# An antibody interface with a helical face of a plasmid stabilization protein

The target was a plasmid stabilization protein from Alphaproteobacteria. Its site was a mostly helical surface on which hydrophobic side chains lay beside charged ones.

Target sequence: MTTPLPVIITPNAADDLTASWTYLRDRNPRAADEWLAGIRDTILDLGTMPEAHPIAPESREFDLAVRRALYGKATRWRIYFAVIDGAVRVLHVRHGRRSDWQP

Starting antibody Fv: VH: EVQLVQSGAEVKKPGESLKISCKGSGYTFTKYLLGWVRQMPGKGLEWMGDIVVEWGVKTYSEKFKVQVTISADKSISTAYLQWSSLKASDTAMYYCARASSSDWDHLSDYYEYWGQGTLVTVSS VL: DIVMTQTPLSLSVTPGQPASISCRSSQSLLDSYGDNLLHWYLQKPGQSPQLLIYKASNRASGVPDRFSGSGSGTDFTLKISRVEAEDVGVYYCSQYRKFPRTFGQGTKVEIK

Structure prediction before any mutation:
Amino acid sequence: MTTPLPVIITPNAADDLTASWTYLRDRNPRAADEWLAGIRDTILDLGTMPEAHPIAPESREFDLAVRRALYGKATRWRIYFAVIDGAVRVLHVRHGRRSDWQP
Amino acid sequence: EVQLVQSGAEVKKPGESLKISCKGSGYTFTKYLLGWVRQMPGKGLEWMGDIVVEWGVKTYSEKFKVQVTISADKSISTAYLQWSSLKASDTAMYYCARASSSDWDHLSDYYEYWGQGTLVTVSS
Amino acid sequence: DIVMTQTPLSLSVTPGQPASISCRSSQSLLDSYGDNLLHWYLQKPGQSPQLLIYKASNRASGVPDRFSGSGSGTDFTLKISRVEAEDVGVYYCSQYRKFPRTFGQGTKVEIK
Repeated sequence: MTTPLPVIITPNAADDLTASWTYLRDRNPRAADEWLAGIRDTILDLGTMPEAHPIAPESREFDLAVRRALYGKATRWRIYFAVIDGAVRVLHVRHGRRSDWQP
Repeated sequence: EVQLVQSGAEVKKPGESLKISCKGSGYTFTKYLLGWVRQMPGKGLEWMGDIVVEWGVKTYSEKFKVQVTISADKSISTAYLQWSSLKASDTAMYYCARASSSDWDHLSDYYEYWGQGTLVTVSS
Repeated sequence: DIVMTQTPLSLSVTPGQPASISCRSSQSLLDSYGDNLLHWYLQKPGQSPQLLIYKASNRASGVPDRFSGSGSGTDFTLKISRVEAEDVGVYYCSQYRKFPRTFGQGTKVEIK
């Protein structure tokens, strides 16, 4: 059985999650908790076959492969990450109706 | 037995910094949301903010958002509430409290366990 | 913010007699799952708050059955069927149906 890579939330991603969760909690705390639980599961699953996820266009601006995963059928949340030193590092979390992620 | 043990009382002057602590034991510290509640002398309870300890994800009451910083150190099962510049109006009792559930879809539930409180006195 | 209004703010009760505390919210606390997200805490003199009742009517572990909660939507009641000396303190209702979490102003219960 292959152990998934560890998944590390970077400070920028923690700030993104904080901003998003605060925004959602302002509307409905119960629904925001459900959102957080679902995105947590999606993020932790990135440790399994992380390179199955498509490389984001922003990758060429960095000296590393930045990949993107999606969460939420209705909300289009985007999770940007890279595999660095044997771990999945989550770099940013963005909503699709807002500006595209910028480095 | 679940316990939240807070740091001792503080007497400070305006403009000083302060970091008070809340140490959790008897449960898996990283799996629960931990909140901070202020009680000004002779007054009721005010929610300040909280932290999902596992990932350091935080929410603040708008009133406290720029006044305090909430953080945690997972390695020693301790959460913190921190001021960079205290005011006399910060004189209060401060409680930490743990949410009832470790399920991430129920983090916004009621507070089941409370710390003993930390009295902060800021003399003008 | 959802405003939580408690009445009375102070209550003096003869030992063994019933007590009733009202909590009214400025907005409904009923969620789409049918839960009323209203909780009651007791702060005994010199102590931190402790949970008494969660989701309007559920007693927390170790809370005597003389405590009961009722109500739905915007109007909630905490009842103590027979007040004892250990029940003295300040009772707070609290909500987290909407951000931010808010508390009532408290009801001080004393023995006369």

Antibody residues are marked HC (heavy chain) or LC (light chain) and numbered sequentially along each chain; unmarked residues belong to the target. However plausible, all structures and binding effects described here were computed, not measured.

In the starting model, CDR-H2 covered the patch around Leu17 and Trp21, while CDR-H3 lay along the helix from Asp33 to Arg40. CDR-L1 met Arg30 and Glu34, and both chains converged on Arg25.

## The heavy-chain loops against the helices

The first step put leucine in place of HC Val57, and the modelled interface improved. Valine had rested against Leu17, Thr18 and Trp21. Leucine gave up Thr18, as did the neighbouring HC Lys58 backbone, but reached Ala14 and Leu36, suggesting that a longer aliphatic chain better filled the space between the helices. This variant became the parent sequence, the design on which further swaps were made.

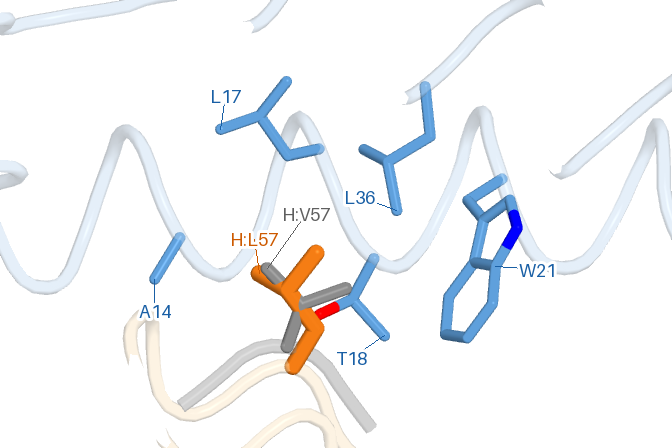
Leucine in place of HC Val57 near Ala14, Leu17, Trp21 and Leu36, with the old side chain gray, the new one orange and target residues blue. Each close-up shows one of several predicted models, with close polar atoms joined by dashes; the text counts only contacts that most of the models share.

Methionine in place of HC Trp104 was predicted to weaken binding. Both side chains reached from CDR-H3 to Leu36, Ala37 and Arg40, so the contacts alone did not explain the loss. A broad, rigid indole may have covered this surface better than a flexible thioether.

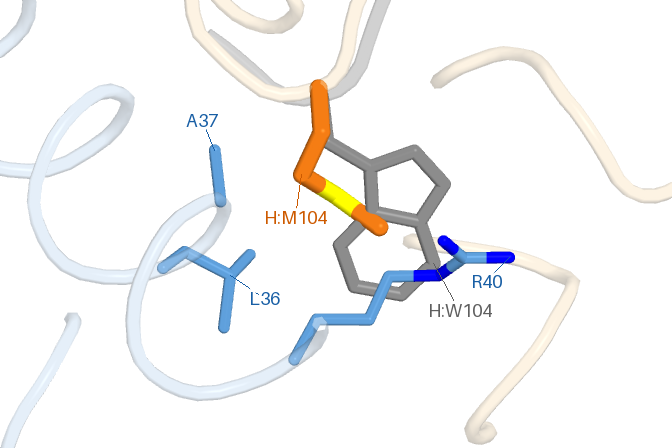
Methionine in place of HC Trp104, beside Leu36, Ala37 and Arg40.

A step combining glutamine in place of HC Thr59, phenylalanine in place of HC Asp105 and histidine in place of LC Lys98 came out behind in the prediction. Glutamine kept the hydrogen bond to Thr22 and met Trp21, but lost the bond to Arg25. Phenylalanine exchanged Glu34 for Ala37, and histidine only grazed the target. Despite gains elsewhere, the salt bridges from HC Asp50 to Arg25 and LC Asp31 to Arg30 disappeared, possibly outweighing the new packing.

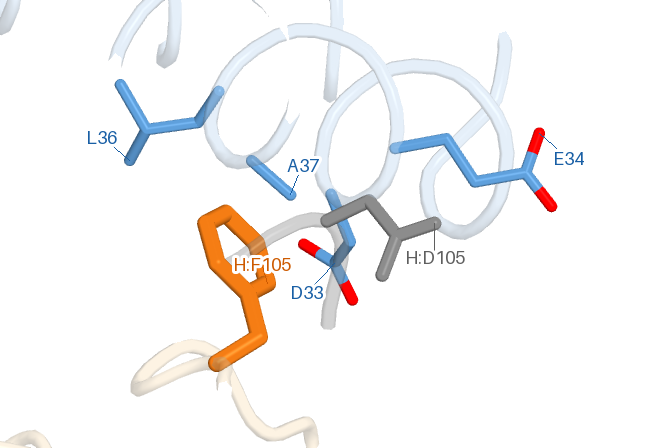
Phenylalanine in place of HC Asp105 near Glu34 and Ala37, with the old binder overlaid on the new pose.

## The charged patch and its hydrophobic neighbours

With lysine in place of LC Tyr33, the modelled interface deteriorated sharply. This CDR-L1 tyrosine had lain against Arg30 and Glu34 and hydrogen-bonded to the latter. The variant could not be placed reliably, but lysine presumably sacrificed the ring's packing while bringing positive charge close to Arg30.

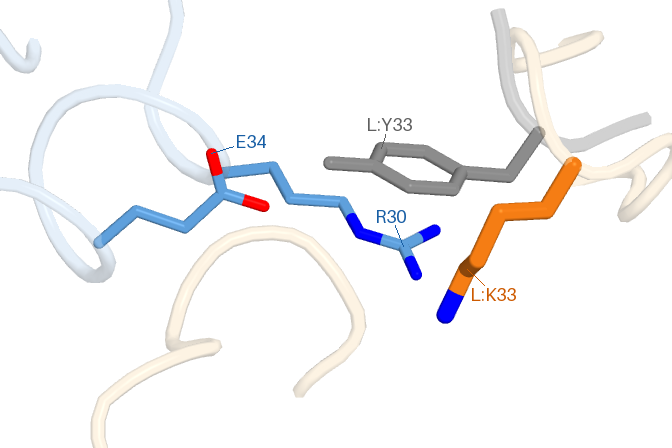
Lysine in place of LC Tyr33, overlaid on the earlier pose near Arg30 and Glu34.

Threonine in place of HC Ser108, together with asparagine in place of LC Asp31, was predicted to be highly damaging. Serine had hydrogen-bonded to Arg25 and Asp33, and aspartate had paired with Arg30. No dependable complex emerged; crowding by the added methyl group or loss of the negative charge could have been responsible.

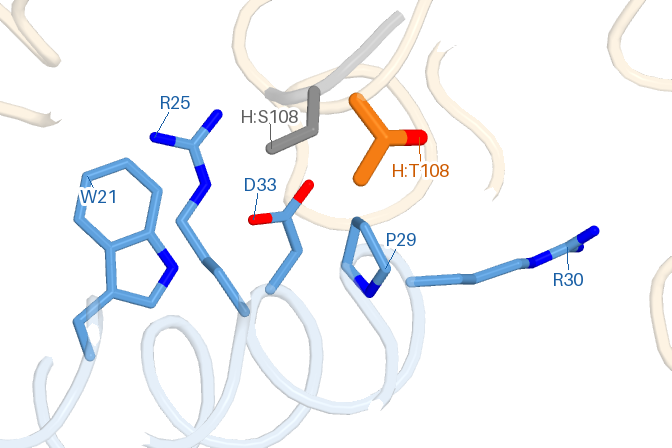
Threonine in place of HC Ser108, overlaid on the earlier pose near Trp21, Arg25 and Asp33.

Aspartate in place of HC Leu33 and tyrosine in place of HC Asp105 together came out far behind in the prediction, leaving the binding mode uncertain. The CDR-H1 leucine had touched Trp21, and the original aspartate Glu34. Burying a carboxylate against an indole would probably be costly, although the bulky tyrosine may also have contributed.

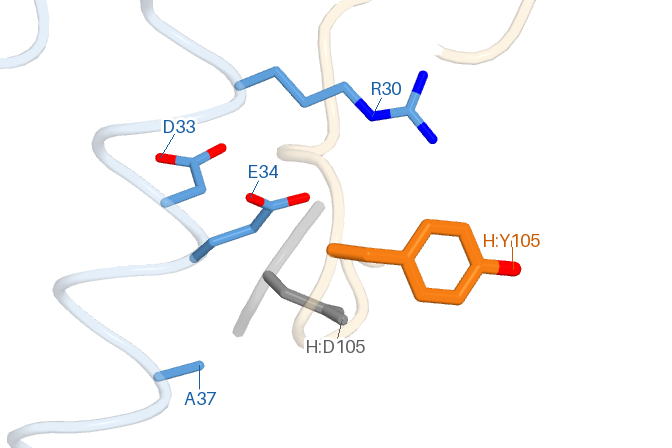
Tyrosine in place of HC Asp105, overlaid on the earlier pose near Arg30, Glu34 and Ala37.

The next step, tyrosine in place of HC His106 with glutamate in place of LC Tyr96, was predicted to weaken binding greatly. Histidine had only brushed Arg30 and Asp33, whereas the CDR-L3 tyrosine had hydrogen-bonded to Arg25 and covered both it and Pro29. Losing that ring seemed the likelier cause, though there was no trustworthy structure to confirm it.

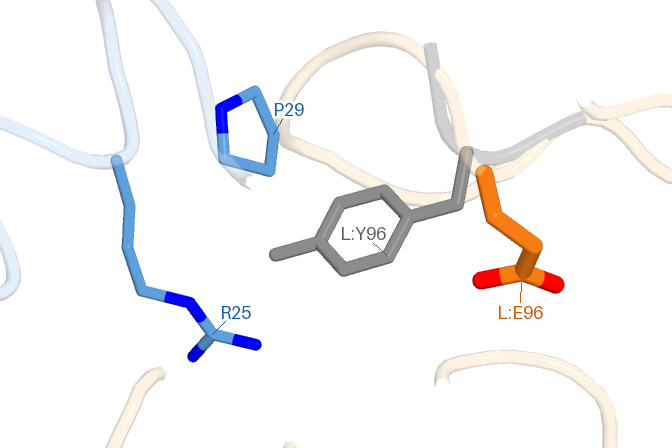
Glutamate in place of LC Tyr96, overlaid on the earlier pose near Arg25 and Pro29.

Arginine in place of LC Tyr33 was predicted to be severely damaging, and the antibody found no settled orientation. Like lysine, arginine might in principle have paired with Glu34. That both fared badly suggested that a neutral ring suited the space beside Arg30 better than another cation.

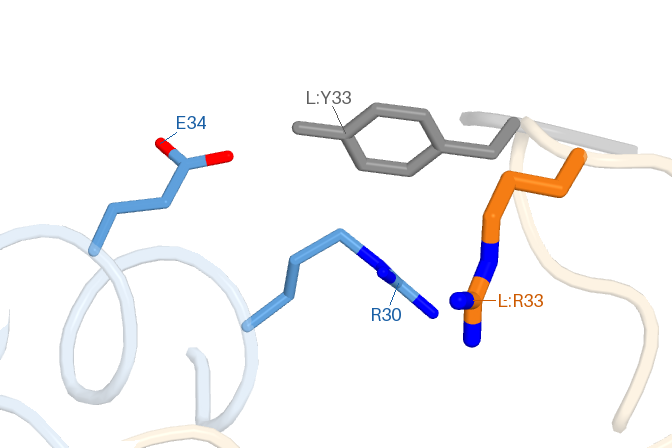
Arginine in place of LC Tyr33, beside Arg30 and Glu34.

Serine in place of HC Trp55, with aspartate in place of HC Leu107, made the modelled interface deteriorate steeply. Tryptophan had spanned Ile9, Leu17, Arg40 and Ile43, a largely nonpolar surface too wide for serine. The leucine backbone had bonded to Asp33, so aspartate there risked charge repulsion. Without a credible pose, either explanation remained possible.

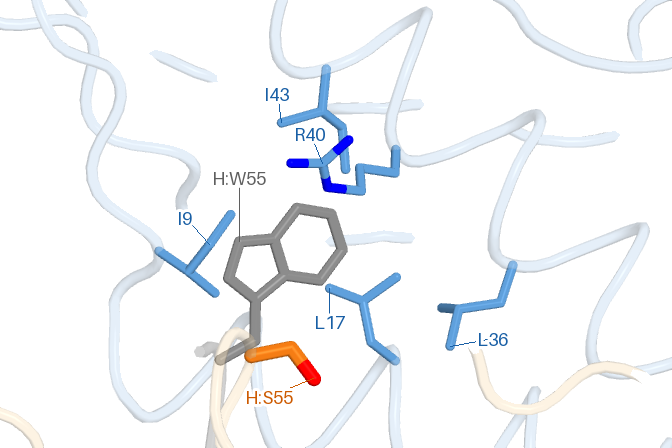
Serine in place of HC Trp55, overlaid on the earlier pose near Ile9, Leu17, Arg40 and Ile43.

A variant carrying lysine in place of HC Leu57, proline in place of LC Asp31 and tryptophan in place of LC Tyr33 fell far behind in the prediction. Its geometry was unresolved, and each swap was suspect. Lysine brought charge to the patch around Leu17, proline removed a salt bridge to Arg30, and tryptophan lacked the hydroxyl that could bond to Glu34.

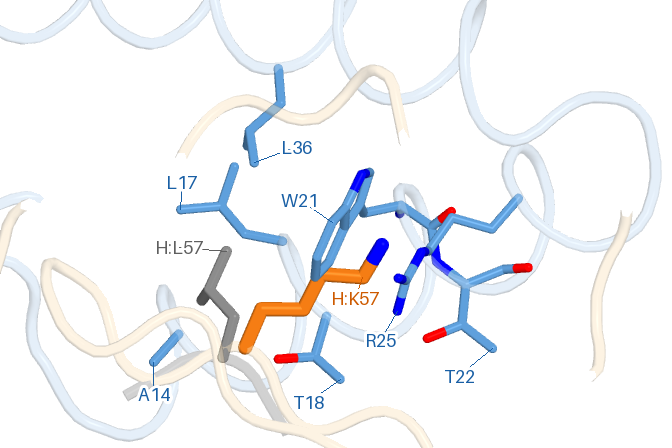
Lysine in place of HC Leu57, overlaid on the earlier pose near Ala14, Leu17, Trp21 and Leu36.

## The surroundings of Trp21

Valine in place of HC Thr59, paired with glycine in place of LC Lys98, was predicted to be advantageous. Valine, similar to threonine in shape but nonpolar, traded hydrogen bonds to Thr22 and Arg25 for packing against Trp21. Lysine had scarcely reached Pro29, and glycine made no lasting contact. Among other shifts, HC His106 bonded to Arg30 and LC Ser32 to Asn28, while HC Asp50 lost its bridge to Arg25. The benefit may have come from nonpolar packing or a more flexible CDR-L3, and both swaps entered the parent sequence.

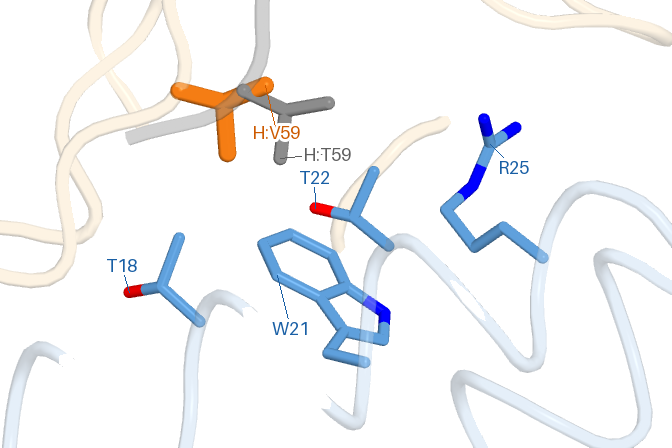
Valine in place of HC Thr59, beside Thr18, Trp21, Thr22 and Arg25.

Valine in place of HC Leu107, phenylalanine in place of LC Tyr96 and lysine in place of LC Arg97 were jointly predicted to weaken binding severely. The original residues had contacted Trp21, Arg25 and Pro29, respectively. Each swap was conservative, yet no reliable arrangement was found, hinting that this region required a close fit.

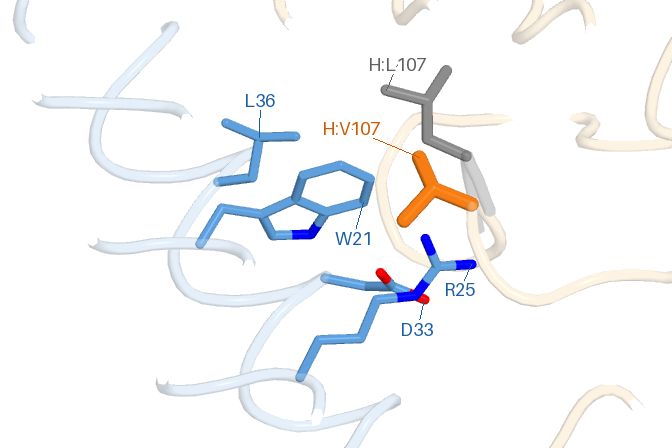
Valine in place of HC Leu107, beside Trp21, Arg25, Asp33 and Leu36.

With valine in place of HC Leu57 and proline in place of HC Ser102, the modelled interface deteriorated greatly and lost its defined pose. Returning to valine probably surrendered the reach to Ala14 and Leu36, but the starting design had accommodated that residue. Proline may therefore have distorted CDR-H3, even though the serine had no persistent target contact.

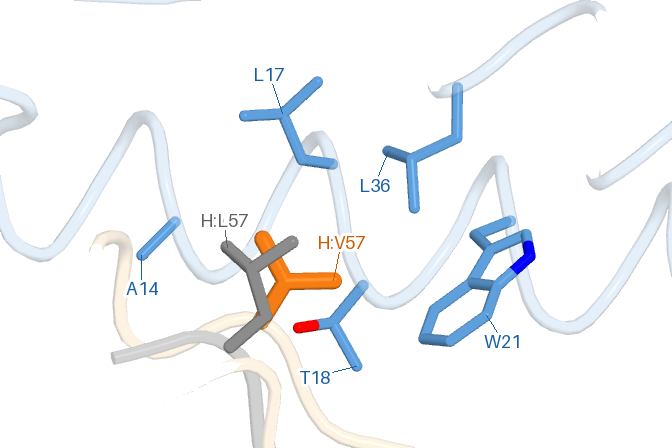
Valine in place of HC Leu57, beside Ala14, Leu17, Trp21 and Leu36.

## CDR-H3 and CDR-L3 around Arg25 and Arg30

Arginine in place of HC Asp105, glutamate in place of HC Asp109 and aspartate in place of LC Phe99 together came out ahead in the prediction. Arginine stayed against Glu34, now with a complementary charge, and added a backbone hydrogen bond to Arg30, which the glutamate merely skimmed. Where phenylalanine had hardly touched the target, aspartate formed a salt bridge with Arg25. HC Asp50 regained its own bridge, although HC His106 and HC Ser108 lost hydrogen bonds to Arg30 and Arg25, respectively. Better charge matching plausibly explained the gain, and all three swaps joined the parent sequence.

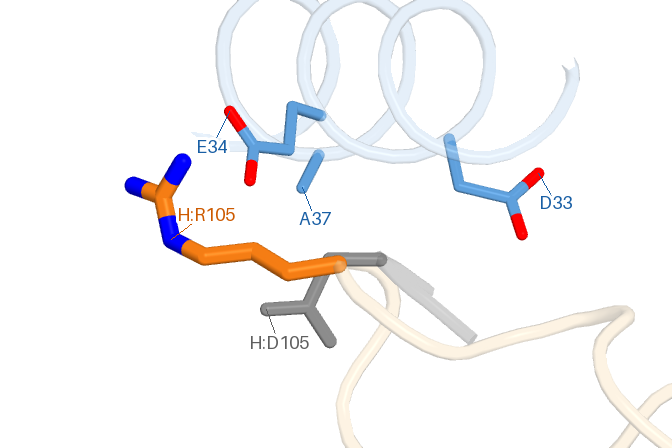
Arginine in place of HC Asp105, beside Asp33, Glu34 and Ala37.

Lysine in place of HC Arg105 was predicted to be tolerated, with essentially no net change. It kept Glu34, added Ala37 and lost the backbone bond to Arg30, which now lay near both LC Asp35 and the like-charged LC Lys55. Either long cation appeared to serve, and the parent sequence retained arginine.

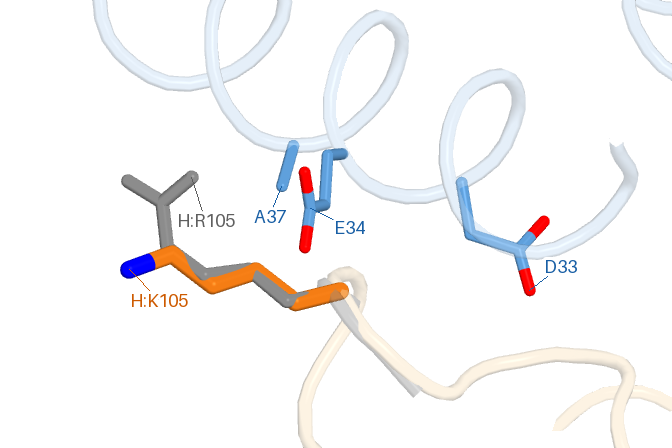
Lysine in place of HC Arg105, beside Asp33, Glu34 and Ala37.

Aspartate in place of LC Tyr96 was predicted to be very damaging. Tyrosine had hydrogen-bonded to Arg25 and lain across it and Pro29, and the variant could not be positioned with confidence. This single swap echoed the earlier glutamate result, implying that negative charge near Arg25 could not replace the ring's reach and packing.

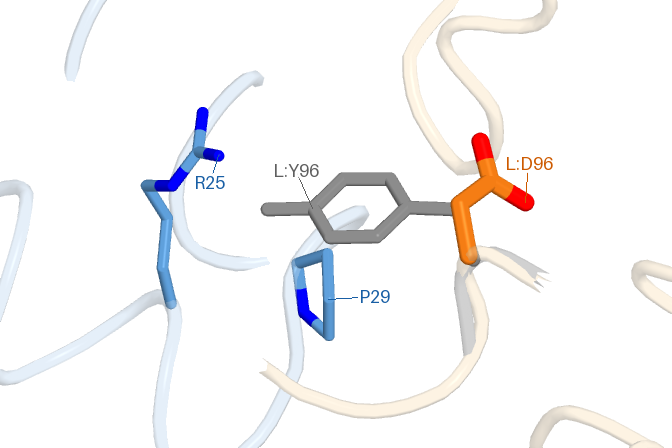
Aspartate in place of LC Tyr96, overlaid on the earlier pose near Arg25 and Pro29.

## The interface as a whole

The best design carried HC Leu57, HC Val59, HC Arg105, HC Glu109, LC Gly98 and LC Asp99. It came out far ahead of the start in the prediction, with a confidently modelled interface.

Final sequence: VH: EVQLVQSGAEVKKPGESLKISCKGSGYTFTKYLLGWVRQMPGKGLEWMGDIVVEWGLKVYSEKFKVQVTISADKSISTAYLQWSSLKASDTAMYYCARASSSDWRHLSEYYEYWGQGTLVTVSS VL: DIVMTQTPLSLSVTPGQPASISCRSSQSLLDSYGDNLLHWYLQKPGQSPQLLIYKASNRASGVPDRFSGSGSGTDFTLKISRVEAEDVGVYYCSQYRGDPRTFGQGTKVEIK

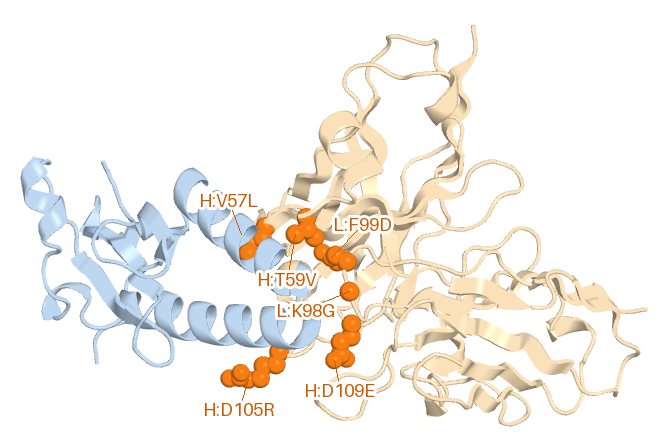
The final complex, with the target pale blue, the binder pale orange and side chains differing from the start as orange spheres.

On the hydrophobic patch, the predictions favored generous nonpolar side chains: HC Leu57 between the helices and HC Trp104 over Leu36, Ala37 and Arg40, each supported by a single swap. HC Trp55 against Ile9 and Ile43, and HC Leu33 and HC Val59 against Trp21, fitted the same pattern but were tested only in combination.

On the charged patch, they favored LC Tyr33 against Arg30 and Glu34, and LC Tyr96 against Arg25 and Pro29. The best model also offered Arg25 acidic partners in HC Asp50 and LC Asp99, set a long cation at HC position 105 beside Glu34, and kept the small HC Ser108 bonded to Asp33. The predictions argued most clearly against exchanging either tyrosine for the charged residues tried, and more tentatively against charge in the hydrophobic patch or proline in the contacting loops.